The target is a TonB C-terminal domain-containing protein from Flavobacterium.

Target sequence: MKNYLFLFLCLLTQNLFSQENVDKKALKKEYFTTAEIDVKPEFPGGGEKMYSFIAKNYKIPESKEKIIGKIYIVFIVETDGSILDVKITKDIGHGTGEEAIRVIKMFPKWKPGEKNGEKVRVQYQIPISIN

Starting minibinder: DVEYELFEERLGPNRFLYRIRFQRGDQVANVVILVERDGDDYEIIIDIYPFYDDYELSEEEERYIRRVYRRIRRRLGGRRVRLRIRRRRIRIEQ

A model of the two together, with the target as the first chain:
């Protein structure tokens, strides 16, 4: 009789653990690239407004060395339009990437991307070139 | 029709920073002026960063940069200056 009780308790804990793992996995669900979706996420008012927002807020770091190259900023646009997981995947250095992260974190909520009529998480990339 | 802001900052005992931001509606240019003592002389680097491919500084904006430069020169008390002007262009791609 005790063996069935112990087994039953083990099954209950495994079920709770499995449910928790599913919930955690669902919260960390994968994202789409802009190439995989039907409607791309969009800064409020469109891409020209995003461009202007960055230009108005981005403060070029000082440097005796020339600042020339590319900065690639990557982030997730959530289903509610929130901007998360801002990363720099390519940087010039001299504080240029750090300043880009600061500005992107100031973004208002975006219009989320859509696939098959449903809001989805989308990875978005913004390249900045200094020539 | 042009907004301009000037910020001044001391970076160290022999290093000073001046920032000019020009704004014409949605068009923006940053100007970064680094002033650093080098022996008995000063080095001044003026970096000009328009954010748009077709943004050219107007005569008024150029004149404002020269006015800031003259103010800097007066504060340096007639010491010799080596001047470098560097022009770059910032492009935000989509």
């Amino acid at each position: 009789m005790k063996n069935y009780l112990f087994l039953f308790l083990c099954l209950l804990t495994q079920n709770l653990f499995s449910q928790e793992n599913v919930d955690k996995k669902a919260l960390k669900k994968e994202y789409f690239t802009t190439a995989e979706i039907d409607v791309k996420p969009e800064f409020p008012g469109g891409g020209e407004k995003m461009y202007s927002f960055i230009a108005k807020n981005y403060k070029i770091p000082e440097s005796k060395e020339k600042i020339i190259g590319k900065i690639y900023i990557v982030f997730i646009v959530e289903t509610d339009g929130s901007i998360l997981d801002v990363k720099i995947t390519k940087d010039i250095g001299h504080g240029t990437g750090e300043e880009a992260i600061r500005v992107i974190k100031m973004f208002p909520k975006w219009k989320p991307g859509e696939k098959n009529g449903e809001k989805v998480r989308v990875q978005y990339q913004i390249p900045i070139s200094i020539n | 029709d042009v907004e301009y802001e000037l910020f001044e900052e001391r970076l160290g005992p022999n290093r000073f920073l001046y920032r000019i931001r020009f704004q014409r509606g949605d068009q923006v240019a940053n100007v970064v002026i680094l002033v650093e003592r080098d022996g008995d002389d000063y080095e001044i680097i003026i970096d000009i960063y328009p954010f748009y491919d077709d943004y050219e500084l107007s005569e008024e904006e150029e004149r404002y940069i020269r006015r800031v430069y003259r103010r800097i020169r007066r504060r340096l008390g007639g010491r010799r200056v080596r001047l470098r002007i560097r022009r770059r262009r910032i492009r935000i791609e989509q």

Every structure and effect described here is computed, not measured.

In the first round, where L34->K is made, the binder's predicted affinity falls steeply. The leucine, on strand 3, only grazes target E62, S63 and K64. Lysine forms a salt bridge with E62 and a hydrogen bond to the S63 backbone, but binder R19 loses its own bridge to E62, and binder V32 and I45 lose their packing. The new charge seems to displace more useful contacts.

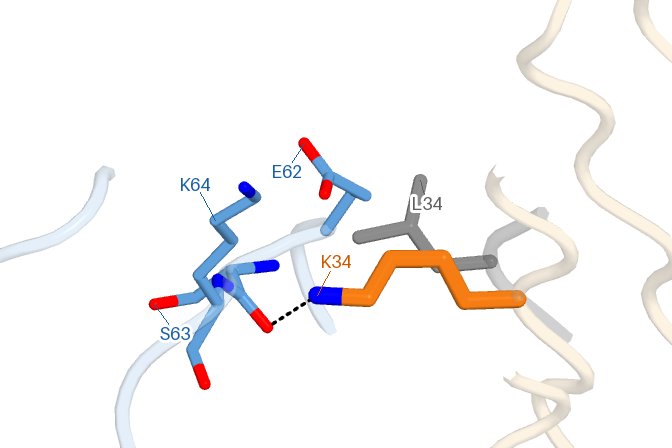
L34->K beside target E62, S63 and K64, with the old side chain gray, the new one orange and target residues blue. Only one of the repeated predictions is pictured each time, with dashes for its possible hydrogen bonds; the text follows the consensus of the predictions, so the two can differ.

Variant R19->Y behaves in the model as a badly compromised binder. From strand 2, arginine hydrogen-bonds to the backbone of target I60 and pairs with E62. Tyrosine merely rests against target K59. A neutral ring is evidently a poor substitute for a flexible, charged hydrogen-bond donor along this loop.

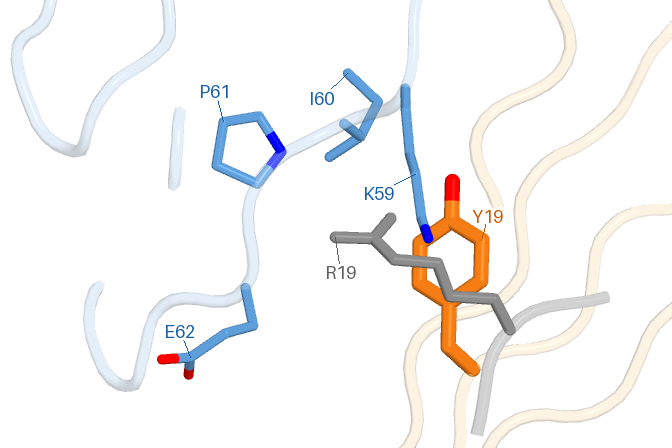
R19->Y with target K59, I60, P61 and E62.

The R19->Q variant is also predicted to bind the target far worse, and it has no reliable placement from which to read contacts. Glutamine can donate hydrogen bonds, but it is shorter than arginine and uncharged. Both replacements suggest that this position needs arginine's reach, its charge or both.

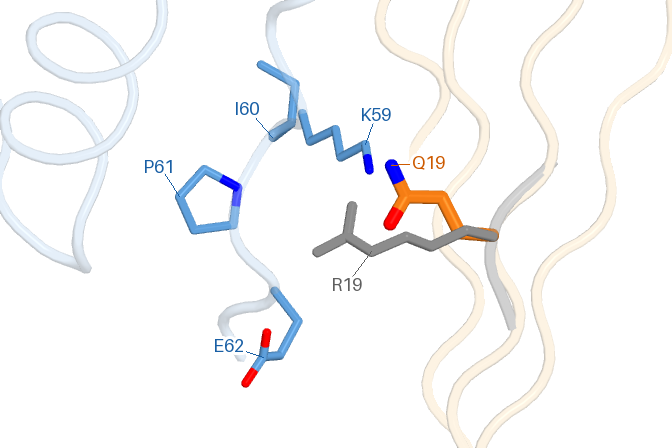
R19->Q laid onto the parent's pose, with target K59, I60, P61 and E62.

Next the binder is altered by R89->I, and its modelled grip stays about as it was. This strand 6 residue hydrogen-bonds to target N131 backbone to backbone, which isoleucine does as well as arginine. The side chain appears to matter little. With no gain, the starting design remains the parent.

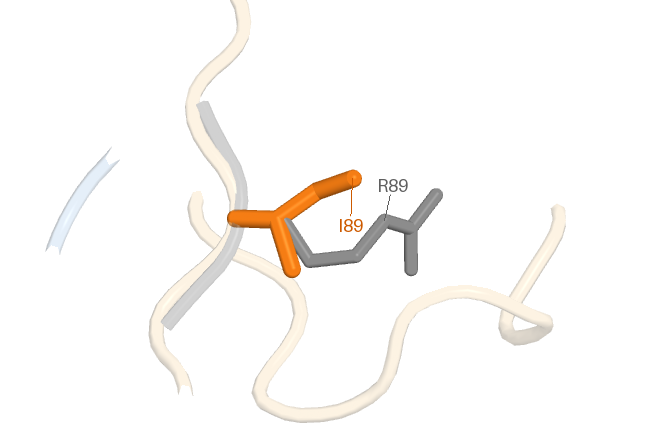
R89->I, with no target residue near enough to be drawn.

For Q23->D, the computed verdict on binding is steady. Glutamine on strand 2 packs against target K56, whereas aspartate forms a salt bridge with it, and the backbone of binder G25 adds a hydrogen bond. However, binder D26 gives up its bridge to K56 and its side-chain contacts with target S52. One acid seems simply to replace another, and the mutation is not kept.

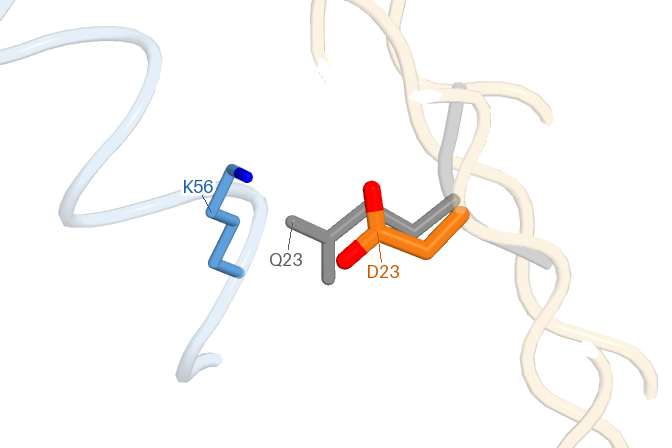
Q23->D with target K56.

Carrying Y52->F, the binder is expected to be little different from the parent. Either ring at this loop position lies against Y51 and A55 of the target's helix. The tyrosine hydroxyl therefore looks dispensable, and the parent is unchanged.

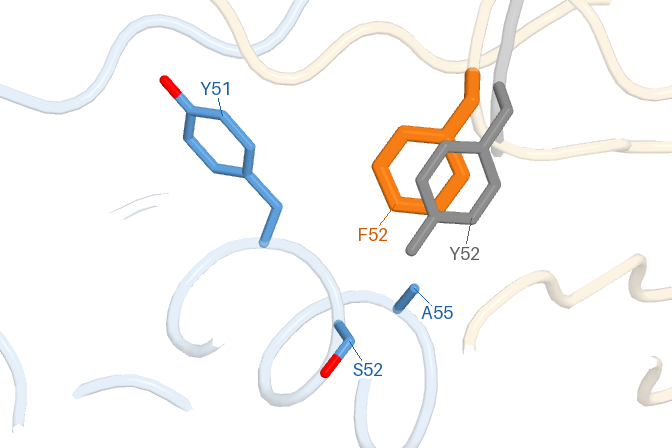
Y52->F with target Y51, S52 and A55.

Where R86->A is made, predicted affinity drops sharply. Arginine reaches from strand 5 to hydrogen-bond with the backbone of target S63 and K64, which a methyl group cannot do. The variant has no dependable modelled position on the target, suggesting that these bonds help anchor the complex.

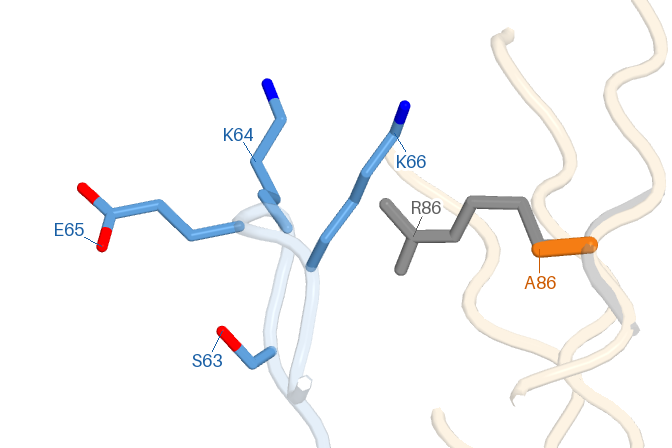
R86->A laid onto the parent's pose, with target S63, K64, E65 and K66.

Variant N30->Q behaves in the model as an improved binder. Asparagine on strand 3 only skims target Y58, K59 and I60. Glutamine, one methylene longer, hydrogen-bonds to the backbone of A55, Y58 and I60 and packs against I60. The added length probably brings the amide within reach of backbone groups exposed where the target's helix gives way to a loop. Nearby, binder F51 shifts from Y58 to I60, and binder D26 gains a salt bridge with target K49. This variant becomes the parent.

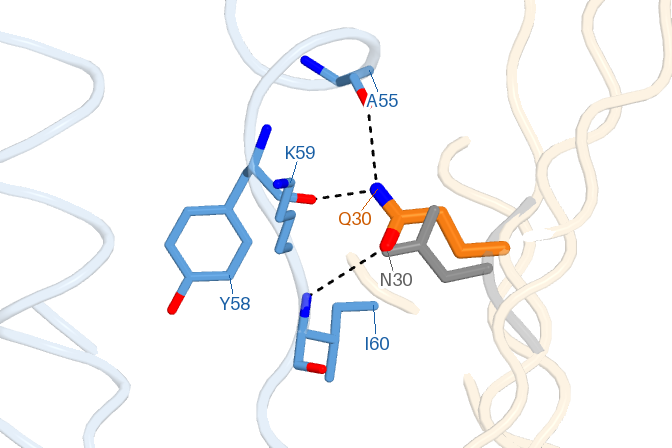
N30->Q with target A55, Y58, K59 and I60.

The Q30->L variant is predicted to bind far worse than this new parent. Leucine still packs against target I60 but cannot make the amide's hydrogen bonds. Binder I90 also loses its hold on target Y58 and I128, and a new bond from binder R21 to the Y58 backbone does not appear to compensate. Filling the space is apparently not enough.

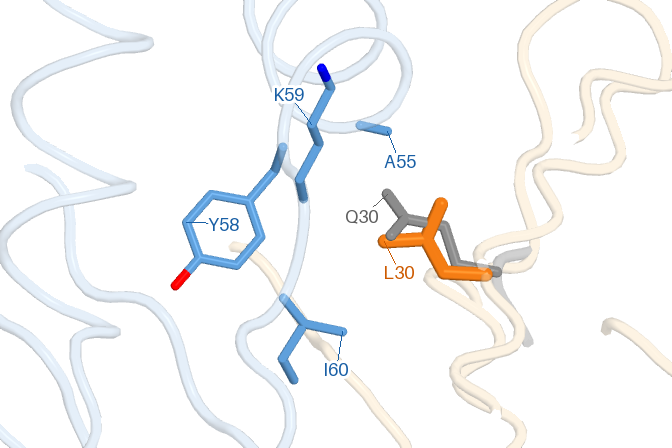
Q30->L with target A55, Y58, K59 and I60.

The binder is then altered by V28->G, and its modelled grip is greatly loosened. Valine on strand 3 packs against target A55 and K56, while the glycine variant cannot be placed with any certainty. Glycine removes that nonpolar surface and is also a poor strand former, so the cost may lie in packing, in the binder's own fold or in both.

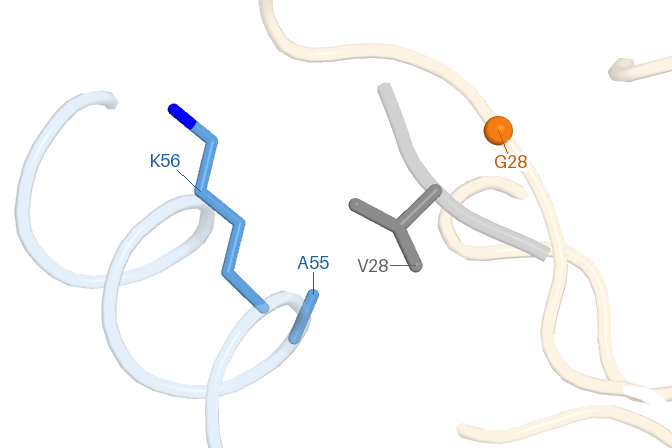
V28->G with target A55 and K56.

For Q30->V, the computed verdict is much weaker binding. Short and nonpolar, valine keeps no consistent contact with the target, losing both glutamine's backbone hydrogen bonds and its packing on target I60. Binder F51 also lets go of I60. Taken with asparagine and leucine, this suggests that position 30 needs length and a polar tip together.

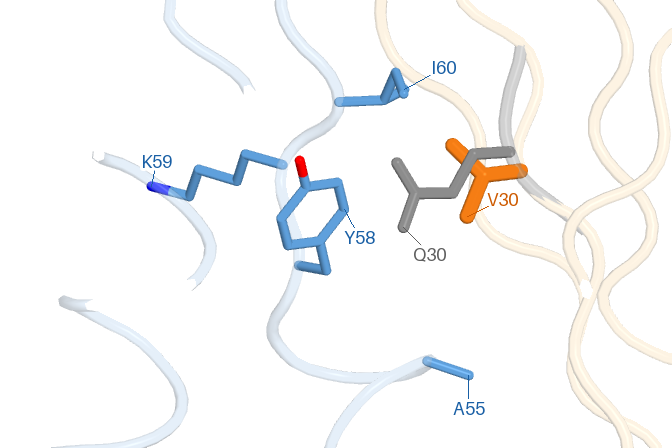
Q30->V with target A55, Y58, K59 and I60.

Carrying I92->M, the binder is expected to match the parent. Isoleucine on strand 6 packs against target Y51 and I54, and the longer methionine extends to M50 and I126 as well. Meanwhile binder I90 gains a backbone hydrogen bond to Y51 but loses its packing on target Y58 and I128. The changes may cancel, and I92 stays.

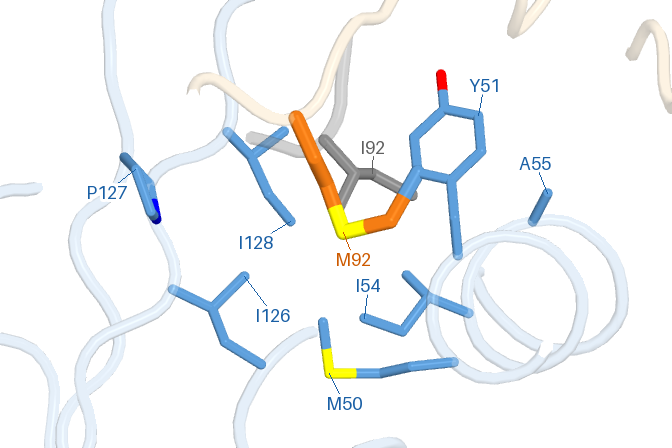
I92->M with target M50, Y51, I54 and I126.

Where R15->L is made, predicted affinity declines. Arginine on strand 2 lies at the fringe of the interface, scarcely meeting target E62. Leucine packs against target E48, Y51 and S52, but with the whole binder docked differently. An exposed hydrophobic group may encourage a competing arrangement, though the slight original contact does not itself explain the loss.

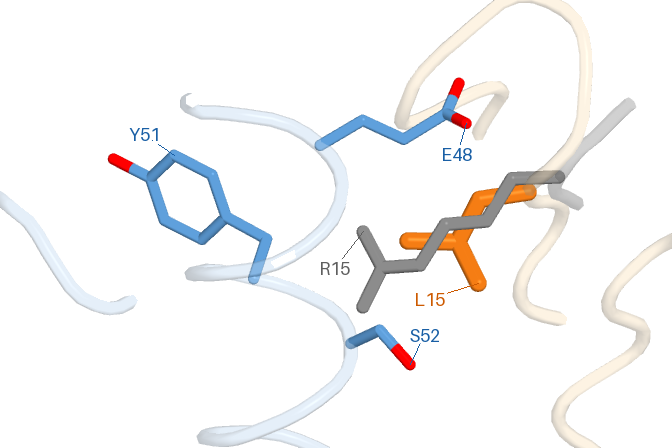
R15->L with the parent laid onto the new pose, beside target E48, Y51 and S52.

Variant R86->P behaves in the model as a severely compromised binder, with no trustworthy docking position. In this parent, arginine packs against target K66 as well as bonding to the S63 and K64 backbone. Proline offers no donor and may also distort strand 5. Since alanine fares badly too, the missing arginine side chain is the simplest explanation.

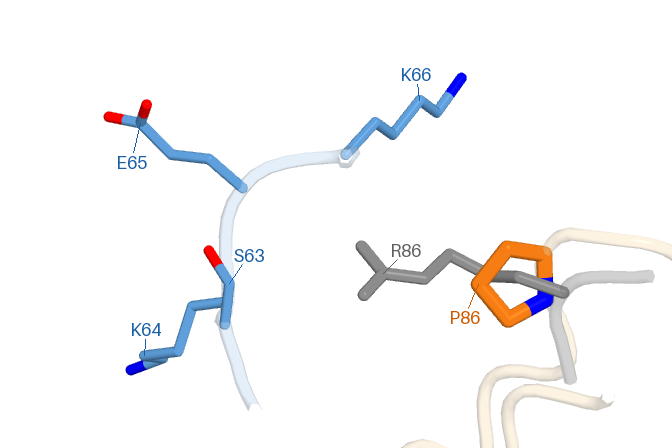
R86->P laid onto the parent's pose, with target S63, K64, E65 and K66.

The D26->L variant is predicted to bind far worse, and its placement is likewise uncertain. The loop aspartate forms salt bridges with target K49 and K56 and hydrogen-bonds to S52. Leucine has no charge to offer this basic face of the helix. Q23->D disturbed some of the same contacts without penalty, perhaps because it still supplied an acid to K56.

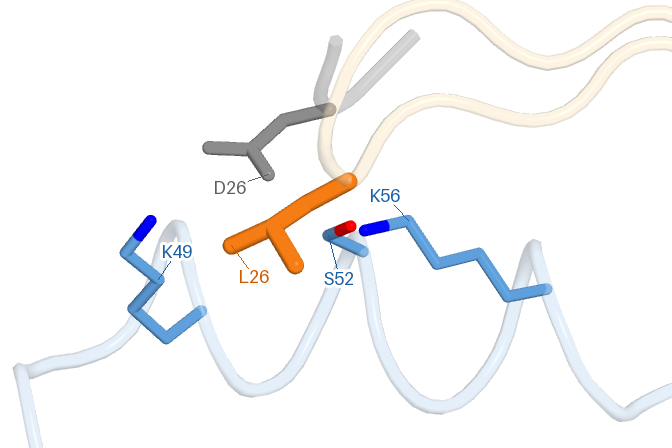
D26->L laid onto the parent's pose, with target K49, S52 and K56.

The binder is altered by R91->K, and its modelled grip is tightened. Both residues make the same backbone pairing from strand 6 to target S129, so the direct contact does not explain the gain. The benefit may come through binder R88, which gains a hydrogen bond to the backbone of target I67 and no longer holds its positive charge close to K66, although it loses packing on I68. The mutation joins Q30 in the parent.

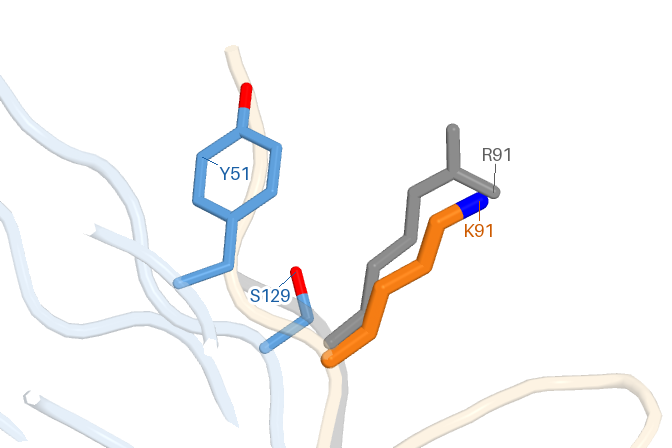
R91->K with target Y51 and S129.

For I90->V, the computed verdict is essentially no change. Isoleucine on strand 6 sits among target Y58, I60, I128 and I130, while the smaller valine retains only I130. Binder Y49 regains packing on I130 and binder R88 on I68, though R88 again approaches the like charge of K66. The recovered packing may offset the loss, but the contacts give no clear answer. I90 is retained.

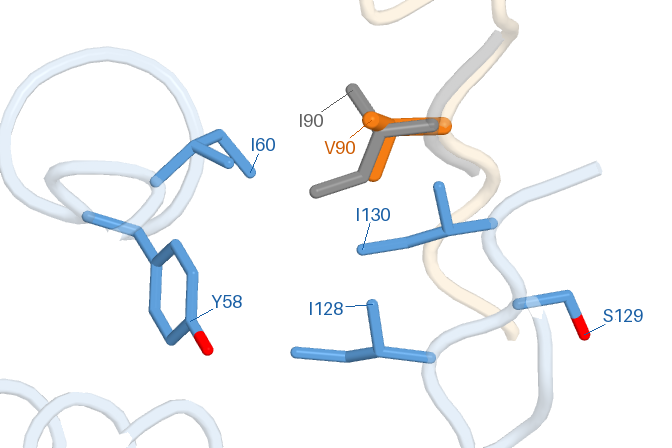
I90->V with target Y58, I60, I128, S129 and I130.

The best design overall is N30->Q + R91->K. It has a confidently modelled interface and is predicted to bind far better than the starting design.

Final sequence: DVEYELFEERLGPNRFLYRIRFQRGDQVAQVVILVERDGDDYEIIIDIYPFYDDYELSEEEERYIRRVYRRIRRRLGGRRVRLRIRRRRIKIEQ

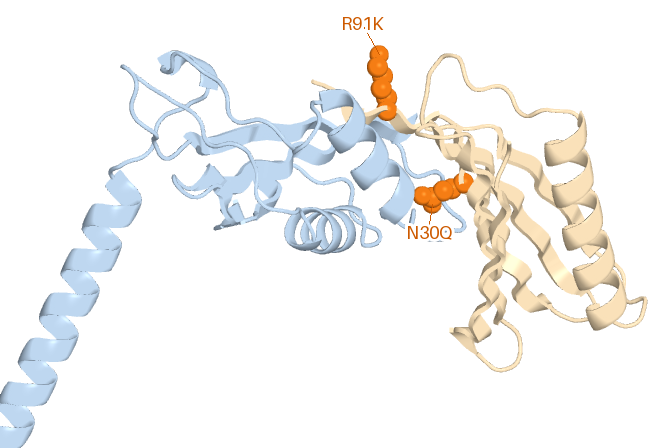
The final complex, with the target pale blue, the binder pale orange and the side chains changed by N30->Q + R91->K as orange spheres.

Against this target, the predictions favor long polar side chains that reach the exposed backbone from A55 to K64. Binder Q30 serves target A55, Y58 and I60, binder R19 serves I60, and binder R86 serves S63 and K64. The salt bridge from R19 to E62 is absent in the final model, so its backbone bond may be the more lasting contribution. The target's helix favors an acid at binder position 26, facing K49 and K56, and nonpolar packing from binder V28 against A55 and K56.

Binder strand 6 pairs with target P127, S129 and N131 through its backbone and allows more freedom in its side chains. Lysine is preferred to arginine at 91, position 89 accepts isoleucine, and positions 90 and 92 each accommodate either of the hydrophobic residues tried. Extra contacts alone bring no assured gain, since a new salt bridge or packing contact can displace an old one. The predictions argue against replacing the arginines at binder positions 19 and 86, placing nonpolar residues at 15, 26 or 30, reducing 28 to glycine, or adding a lysine at 34 to compete for target E62.